The target is a DUF3221 domain-containing protein from Mesobacillus subterraneus.

Target sequence: MALKYIFISLLFLLSGCSDSINAPRTDNPTVKEMLSLNADADLFVAEGYVFSNASHVDWVNEYEYELGEQVGEITKQADTHWEFEDWTASSLPVGTRIYATNAPFYIAIVNGHEIPYIKLVEG

Starting nanobody, numbered sequentially: QVQLVESGGGLVQAGGSLRLSCAASGSISNAFAAGWYRQAPGKQRELVAAILFSGYIHYADSVKGRFTLSRDNAKNTVYLQMNSLKPEDTAVYYCNVADFREYWGQGTQVTVSS

Computed backbone of the complex, before any changes:
């Protein structure tokens, strides 16, 4: 248990550690931001991150990666940012499986085609 | 539209250093990827180094440990510090930036003499 909030912890003595209050997440792009930049953006969300289609990026498209384990599956498709929840995609069909690789991107498999997606994590 | 202008190329002896700069006409802070490719005469263009939005940097095996990629979002500039240069590093070096579209610079010549 962290004690840096002794004054407040004593009063709240709680699970108050629902306090993401003290450790803001990285300032990653949101679905809203990405769709405002490009209404046709091909993206999905997973585990708090936005992933964007990177098949137009030469080195990503031509990288010889090794397909790894499945990390998830698209469960919903939406075109408005407020409808996006975990494993929601703008373009990928529901049921699309998402795989990790030994490269810094994930792979979606659609009708046997491998499509690279990069995680939009601010660095 | 983003326009890219490379500079810093030139002639250098083996073992020397050069620093390439790529100035973008617009913000690159939201780029999915930015970096450098190179093409030697008669060869296919190859990736040298790329930085992803996350700050993750990928280097080609042939330059790992000798080249350092960085970006300065305030100046909309991507840099390639090239140390311990070898004759096989001789090529035209192209800046590349990708957001929803892909942009290329005009290229800058790097020549490494033995």
């Amino acid at each position: 248990m962290a004690l840096k909030y002794i004054f407040i912890s004593l009063l709240f003595l709680l699970s108050g550690c629902s306090d993401s209050i003290n450790a803001p997440r990285t300032d990653n792009p949101t679905v809203k931001e990405m769709l405002s930049l490009n209404a046709d953006a091909d993206l999905f969300v997973a585990e708090g991150y936005v992933f964007s289609n990177a098949s137009h990026v030469d080195w990503v498209n031509e990288y010889e990666y090794e397909l790894g384990e499945q990390v998830g599956e698209i469960t919903k498709q939406a075109d408005t940012h407020w409808e996006f929840e975990d494993w929601t995609a703008s373009s990928l069909p529901v049921g699309t499986r998402i795989y990790a690789t030994n490269a810094p991107f994930y792979i979606a498999i659609v009708n046997g085609h491998e499509i690279p997606y990069i995680k939009l994590v601010e660095g | 539209q983003v326009q890219l202008v490379e500079s810093g190329g030139g002639l250098v002896q083996a073992g020397g250093s050069l620093r390439l700069s790529c100035a973008a006409s617009g913000s690159i802070s939201n780029a999915f990827a930015a970096g450098w490719y190179r093409q030697a005469p008669g060869k296919q263009r190859e990736l040298v180094a790329a930085i992803l939005f996350s700050g993750y940097i990928h280097y080609a095996d042939s330059v790992k440990g000798r080249f350092t990629l960085s970006r300065d979002n305030a100046k909309n500039t991507v840099y390639l510090q090239m140390n311990s240069l070898k004759p096989e590093d001789t090529a035209v070096y192209y800046c590349n930036v990708a957001d929803f579209r892909e942009y290329w610079g005009q290229g800058t010549q790097v020549t490494v003499s033995s």

Every structure and every gain or loss here comes from computation, not from a measurement of binding.

In the starting design, our first reference, CDR3 residue F100 rests against target M34, L37, N38 and A41. What does F100R do?

Prediction: A large predicted loss, with no reliable binding pose. A charged side chain probably suits this mostly nonpolar patch poorly.

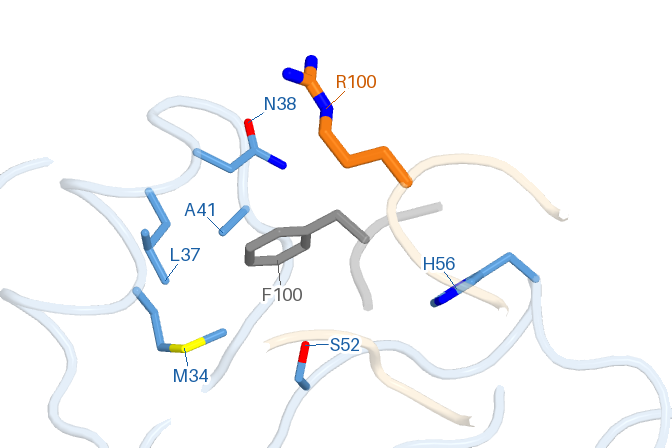
F100R near target M34, L37, N38 and A41, with the old side chain gray, the new one orange and the target blue. Dashes in these pictures mark polar contacts in a single prediction; a bond that most other predictions lack is treated as absent in the text.

Can F100L, which stays nonpolar, cover that same patch?

Prediction: The predicted loss is again large, and the binder's placement is uncertain. Hydrophobicity alone seems insufficient, so the ring's size and flatness may matter.

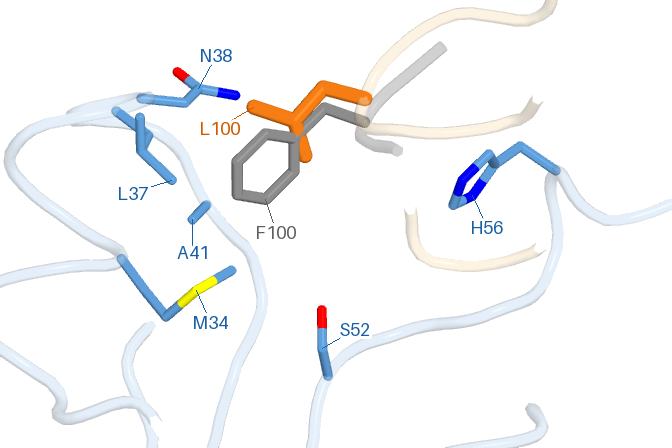
F100L beside target M34, L37, N38 and A41.

In CDR2, S54 makes a backbone hydrogen bond with target V121, while H58 lies against target W59 and Y63. What follows from S54Q with H58K?

Prediction: The pair brings a large predicted loss. With no trustworthy pose to inspect, neither change can be singled out.

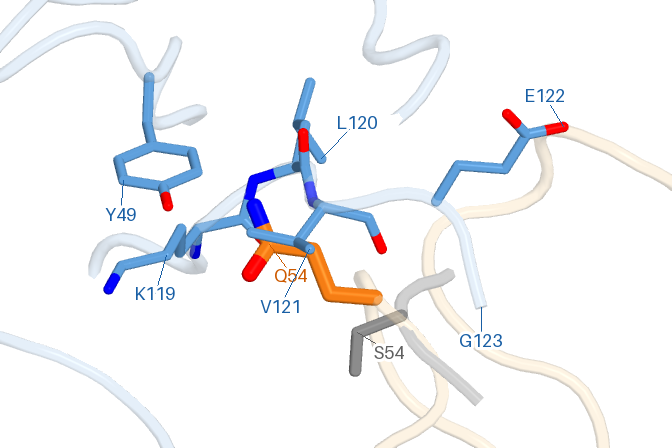
S54Q, laid onto the reference pose, near target L120, V121 and G123.

CDR2 residue F53 touches target P29, L120 and E122 and bonds to G123 through the backbone, while the binder's Y56 meets target P104. What if F53Y and Y56F add one hydroxyl and remove another?

Prediction: A predicted gain, and this becomes the reference. Y53 keeps P29 and L120 and adds V121, though the E122 contact and G123 bond drop away. F56 stays on P104. Retaining both rings probably preserves the packing, but either change could supply the gain.

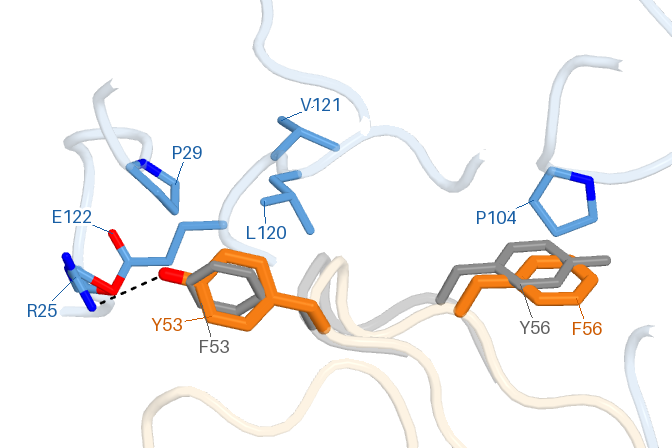
F53Y and Y56F with target P29, P104, L120 and V121.

CDR1 residue F32 contacts target M34, S52, H56, I118 and L120. The binder's S54 now has backbone bonds to target V121 and G123. How do F32L and S54Q fare?

Prediction: They give a predicted gain and are both carried forward. L32 touches only target A54, but Q54 hydrogen-bonds to the backbone of target P104, leans on V121 and keeps the G123 bond. The binder's L52 also reaches target F105 and I118, while its E102 leaves target H56. Closer CDR2 packing may outweigh the lost ring. Evidently Q54 can be accommodated, despite the third step.

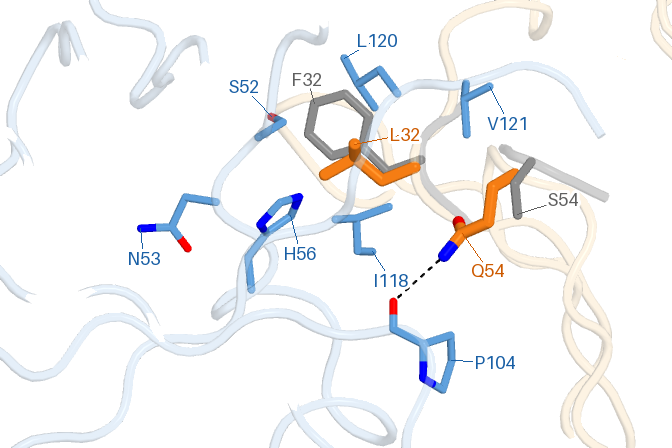
F32L and S54Q among target S52, H56, P104 and V121.

A33, in CDR1, sits against target V57. Is there room for A33P?

Prediction: A large predicted loss leaves no dependable pose. Proline restricts the backbone and removes its amide hydrogen, which may distort the end of the loop.

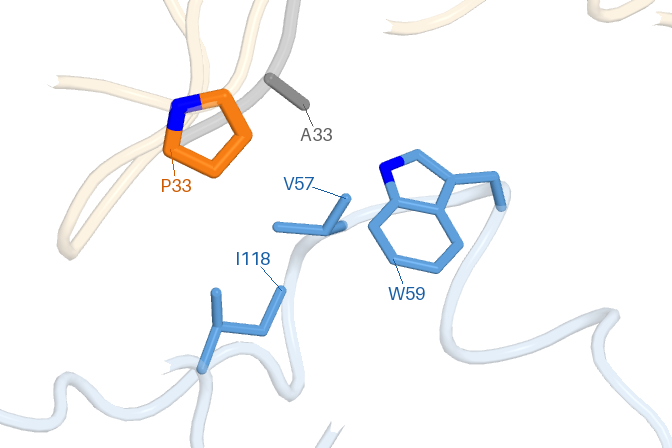
A33P near target V57, W59 and I118.

The binder's L32 touches target A54, and its H58 still meets target W59 and Y63. What comes of L32H with H58M?

Prediction: The result is a large predicted loss, with no convincing placement. Histidine adds polarity at 32 and methionine removes a ring at 58, but their effects cannot be separated.

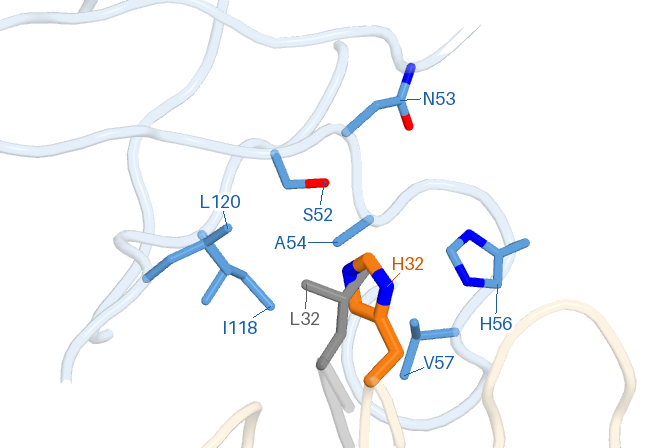
L32H with target S52, A54, H56 and I118.

CDR1 residue N30 only grazes target P29 and L37. What happens when N30I is paired with H58K, at the binder's contact with target W59 and Y63?

Prediction: A predicted gain makes this the reference. I30 settles against target P29 and M34, the binder's S29 reaches target L37, and K58 keeps both aromatic partners. Isoleucine plausibly suits that nonpolar surface better than asparagine, while lysine's long chain can lie along rings. The credit belongs to the pair.

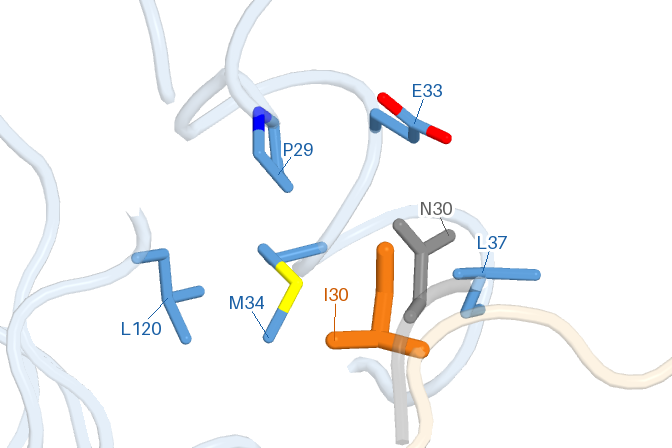
N30I beside target P29, M34 and L37.

Now the binder's S29 touches target L37, and its L32 touches target S52. Where do S29V and L32N take us?

Prediction: To a large predicted loss, without a credible pose. Both polar replacements at 32 have now accompanied losses, suggesting a nonpolar preference, though neither came alone.

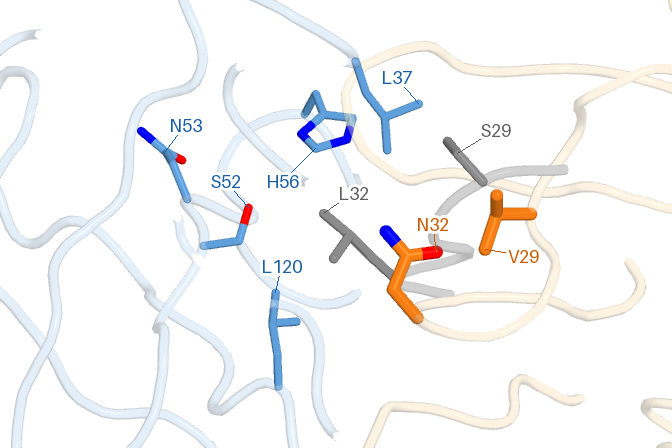
S29V and L32N, laid onto the reference pose, near target L37, S52 and H56.

CDR2 residue L52 nestles against target W59, P104 and I118, and K58 against target W59 and Y63. What do the rings of L52F and K58Y bring?

Prediction: They bring a large predicted loss, and the pose is unresolved. Crowding around W59 is one possible cause.

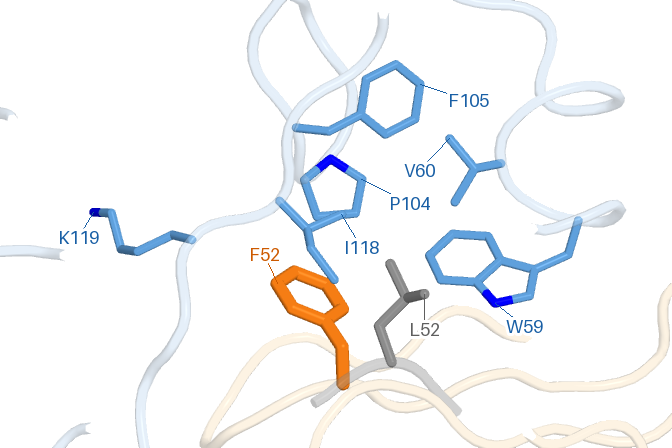
L52F among target W59, P104, F105 and I118.

The binder's Y53 now spans target P29, L120, V121 and E122, with a backbone bond to G123. What if Y53S accompanies K58Y, again at the contact with target W59 and Y63?

Prediction: Here too the predicted loss is large. S53 touches L120 and hydrogen-bonds to the V121 backbone, but Y58 finds no lasting partner. The binder's S29 and I30 also lose their contacts. Smaller additions elsewhere apparently cannot replace so much packing.

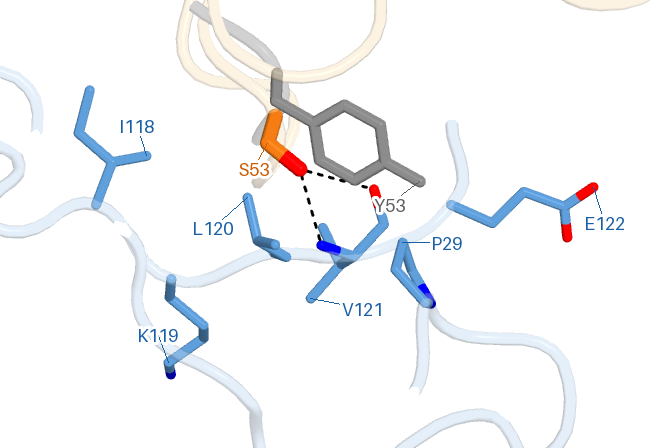
Y53S with target P29, L120, V121 and E122.

The binder's Q54 bonds to the backbone of target P104, and its F56 now contacts target W59, Y63 and P104. What is the effect of Q54G with F56Y?

Prediction: A large predicted loss follows. G54 merely brushes target V121 and G123. Y56 keeps W59 and P104 and hydrogen-bonds to Y63, and new bonds form elsewhere. Losing glutamine's bond or loosening the loop may outweigh these, but the added hydroxyl could also contribute.

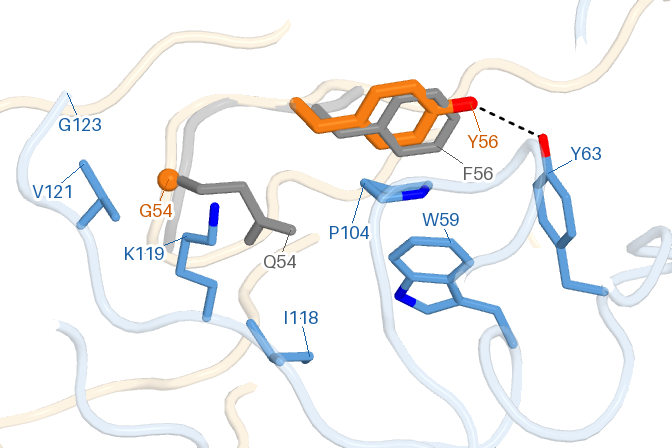
Q54G and F56Y near target W59, Y63, P104 and V121.

Return to the binder's Y53, on target P29 and L120 through E122, and its F100, on target M34, L37, N38 and A41. How do Y53K and F100T compare?

Prediction: A predicted loss, though a less severe one. K53 retains tyrosine's contacts and adds a salt bridge to E122. T100 hydrogen-bonds to N38 and touches A41 but gives up M34 and L37, and CDR1 loses its hold on those two as well. The binder's D99 and R101 reach L37, yet polar contacts seem not to repay the lost nonpolar cover.

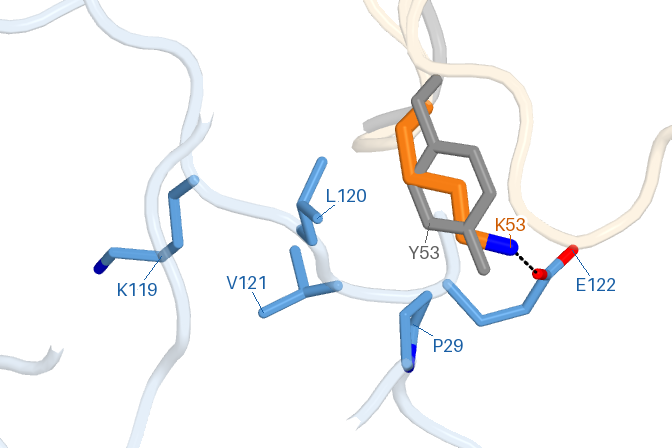
Y53K beside target P29, L120, V121 and E122.

The binder's F56 faces target W59, Y63 and P104, and its F100 covers the patch from target M34 to A41. What if F56Y and F100Y give each a hydroxyl?

Prediction: Small as the changes are, the predicted loss is large. Y56 loses Y63, Y100 retains only N38, and the binder's S29 and I30 come away. A hydroxyl may be hard to bury at either site, though this step cannot say which matters more.

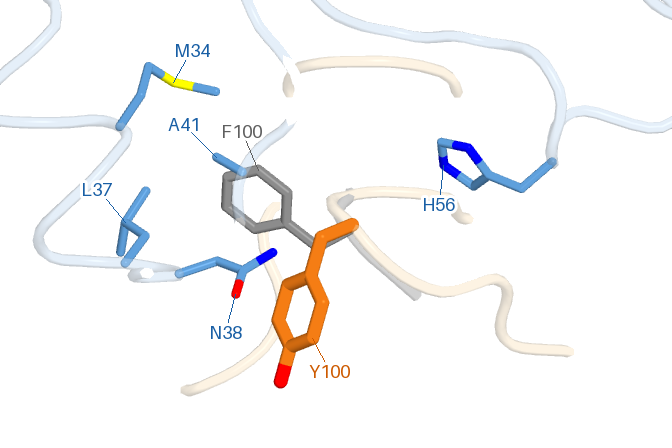
F100Y with target M34, L37, N38 and A41.

The binder's I30 rests on target P29 and M34. What does I30T do together with F56Q, which replaces the ring facing target W59, Y63 and P104?

Prediction: The design takes a large predicted loss and adopts a different pose. T30 has no stable contact, while Q56 touches Y63 and bonds to the backbone of target E64. Making both sites polar probably removes packing that held the earlier orientation.

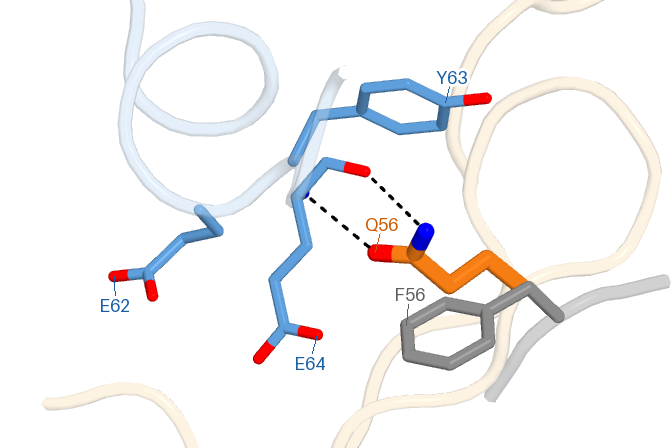
F56Q near target E62, Y63 and E64, with the old binder laid onto the new pose.

CDR2 residue A50 touches target W59, and CDR3 residue D99 hydrogen-bonds through its backbone to target H56. What about A50L with D99S?

Prediction: A large predicted loss, with no settled pose. Leucine may crowd W59. Serine could in principle keep a backbone bond, but aspartate may help shape the loop.

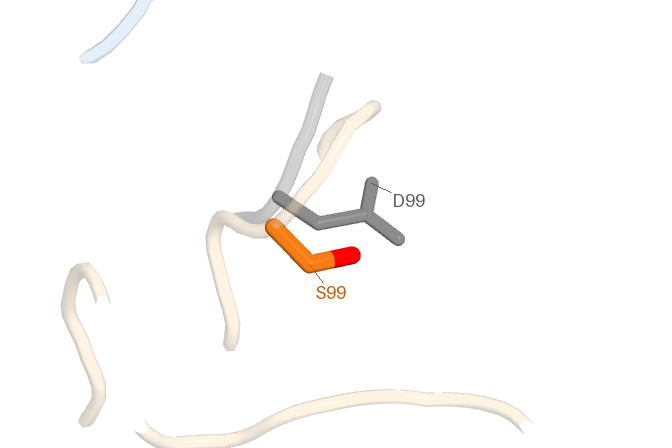
D99S, laid onto the reference pose, with no target residue close enough to draw.

CDR2 residue G55 just skims target G123. How does G55L fare?

Prediction: This single change causes a large predicted loss and leaves the placement unclear. Glycine may permit a backbone turn that leucine makes costly.

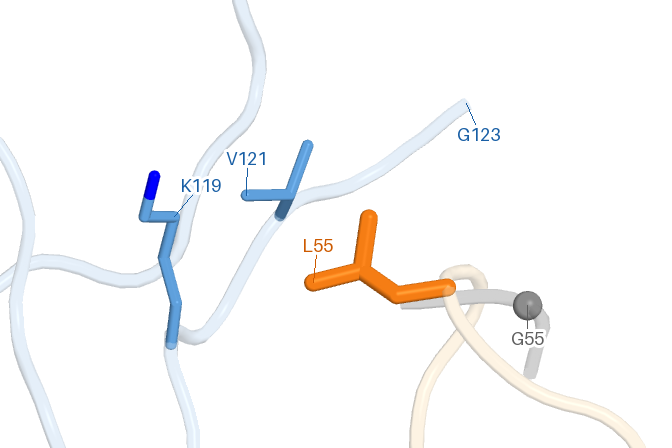
G55L near target K119, V121 and G123.

CDR1 residue A31 has no consistent contact with the target. Does A31I make a difference?

Prediction: Yes, a predicted gain, and the change is kept. I31 has no consistent contact either, but the binder's L32 now meets target I118, and its framework Y37 bonds to the backbone of target W59. The effect may be indirect, through loop shape, since those contacts also appeared in losing designs and do not explain the gain.

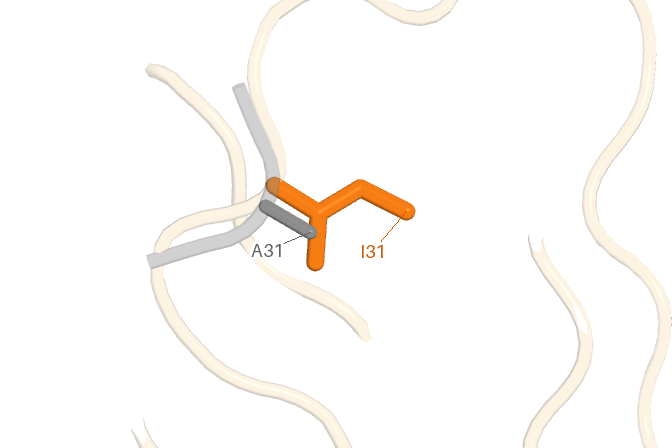
A31I, with no target residue close enough to draw.

The best design carries N30I, A31I, F32L, F53Y, S54Q, Y56F and H58K. It shows a large predicted gain over the start, with a confidently modelled interface.

Final sequence: QVQLVESGGGLVQAGGSLRLSCAASGSISIILAAGWYRQAPGKQRELVAAILYQGFIKYADSVKGRFTLSRDNAKNTVYLQMNSLKPEDTAVYYCNVADFREYWGQGTQVTVSS

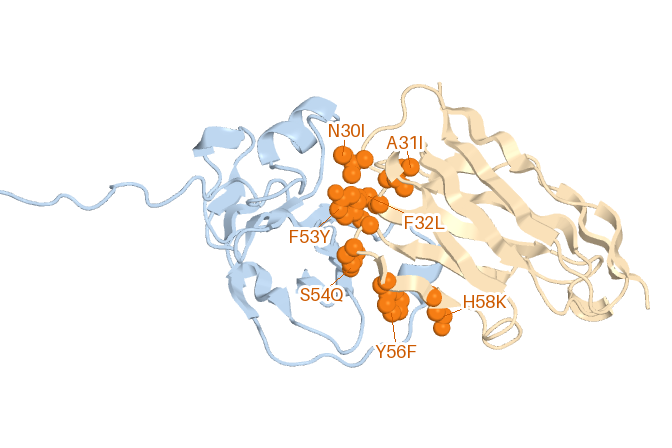
The final complex, with the target pale blue, the binder pale orange and the changed side chains as orange spheres.

What, then, does this target want from a binder? The predictions favor broad nonpolar cover, most clearly phenylalanine at binder position 100 over target M34, L37, N38 and A41, with isoleucine at 30 near target P29. Target W59 is surrounded by the binder's L47, A50, L52, F56 and K58. The favored CDR2 also places tyrosine at 53 along target L120 to E122 and glutamine at 54 by the backbone of target P104. Framework Y37 bonds to target W59, and framework R45 pairs with target D58, though neither was varied.

The predictions also favor isoleucine at binder position 31, alanine at 33 and glycine at 55, perhaps for loop shape. They argue against replacing F100 and, less certainly because those changes came in pairs, against polar residues at 30, 32 or 56 and extra bulk at 50, 52 or 58. New hydrogen bonds and salt bridges do not appear to make up for lost packing.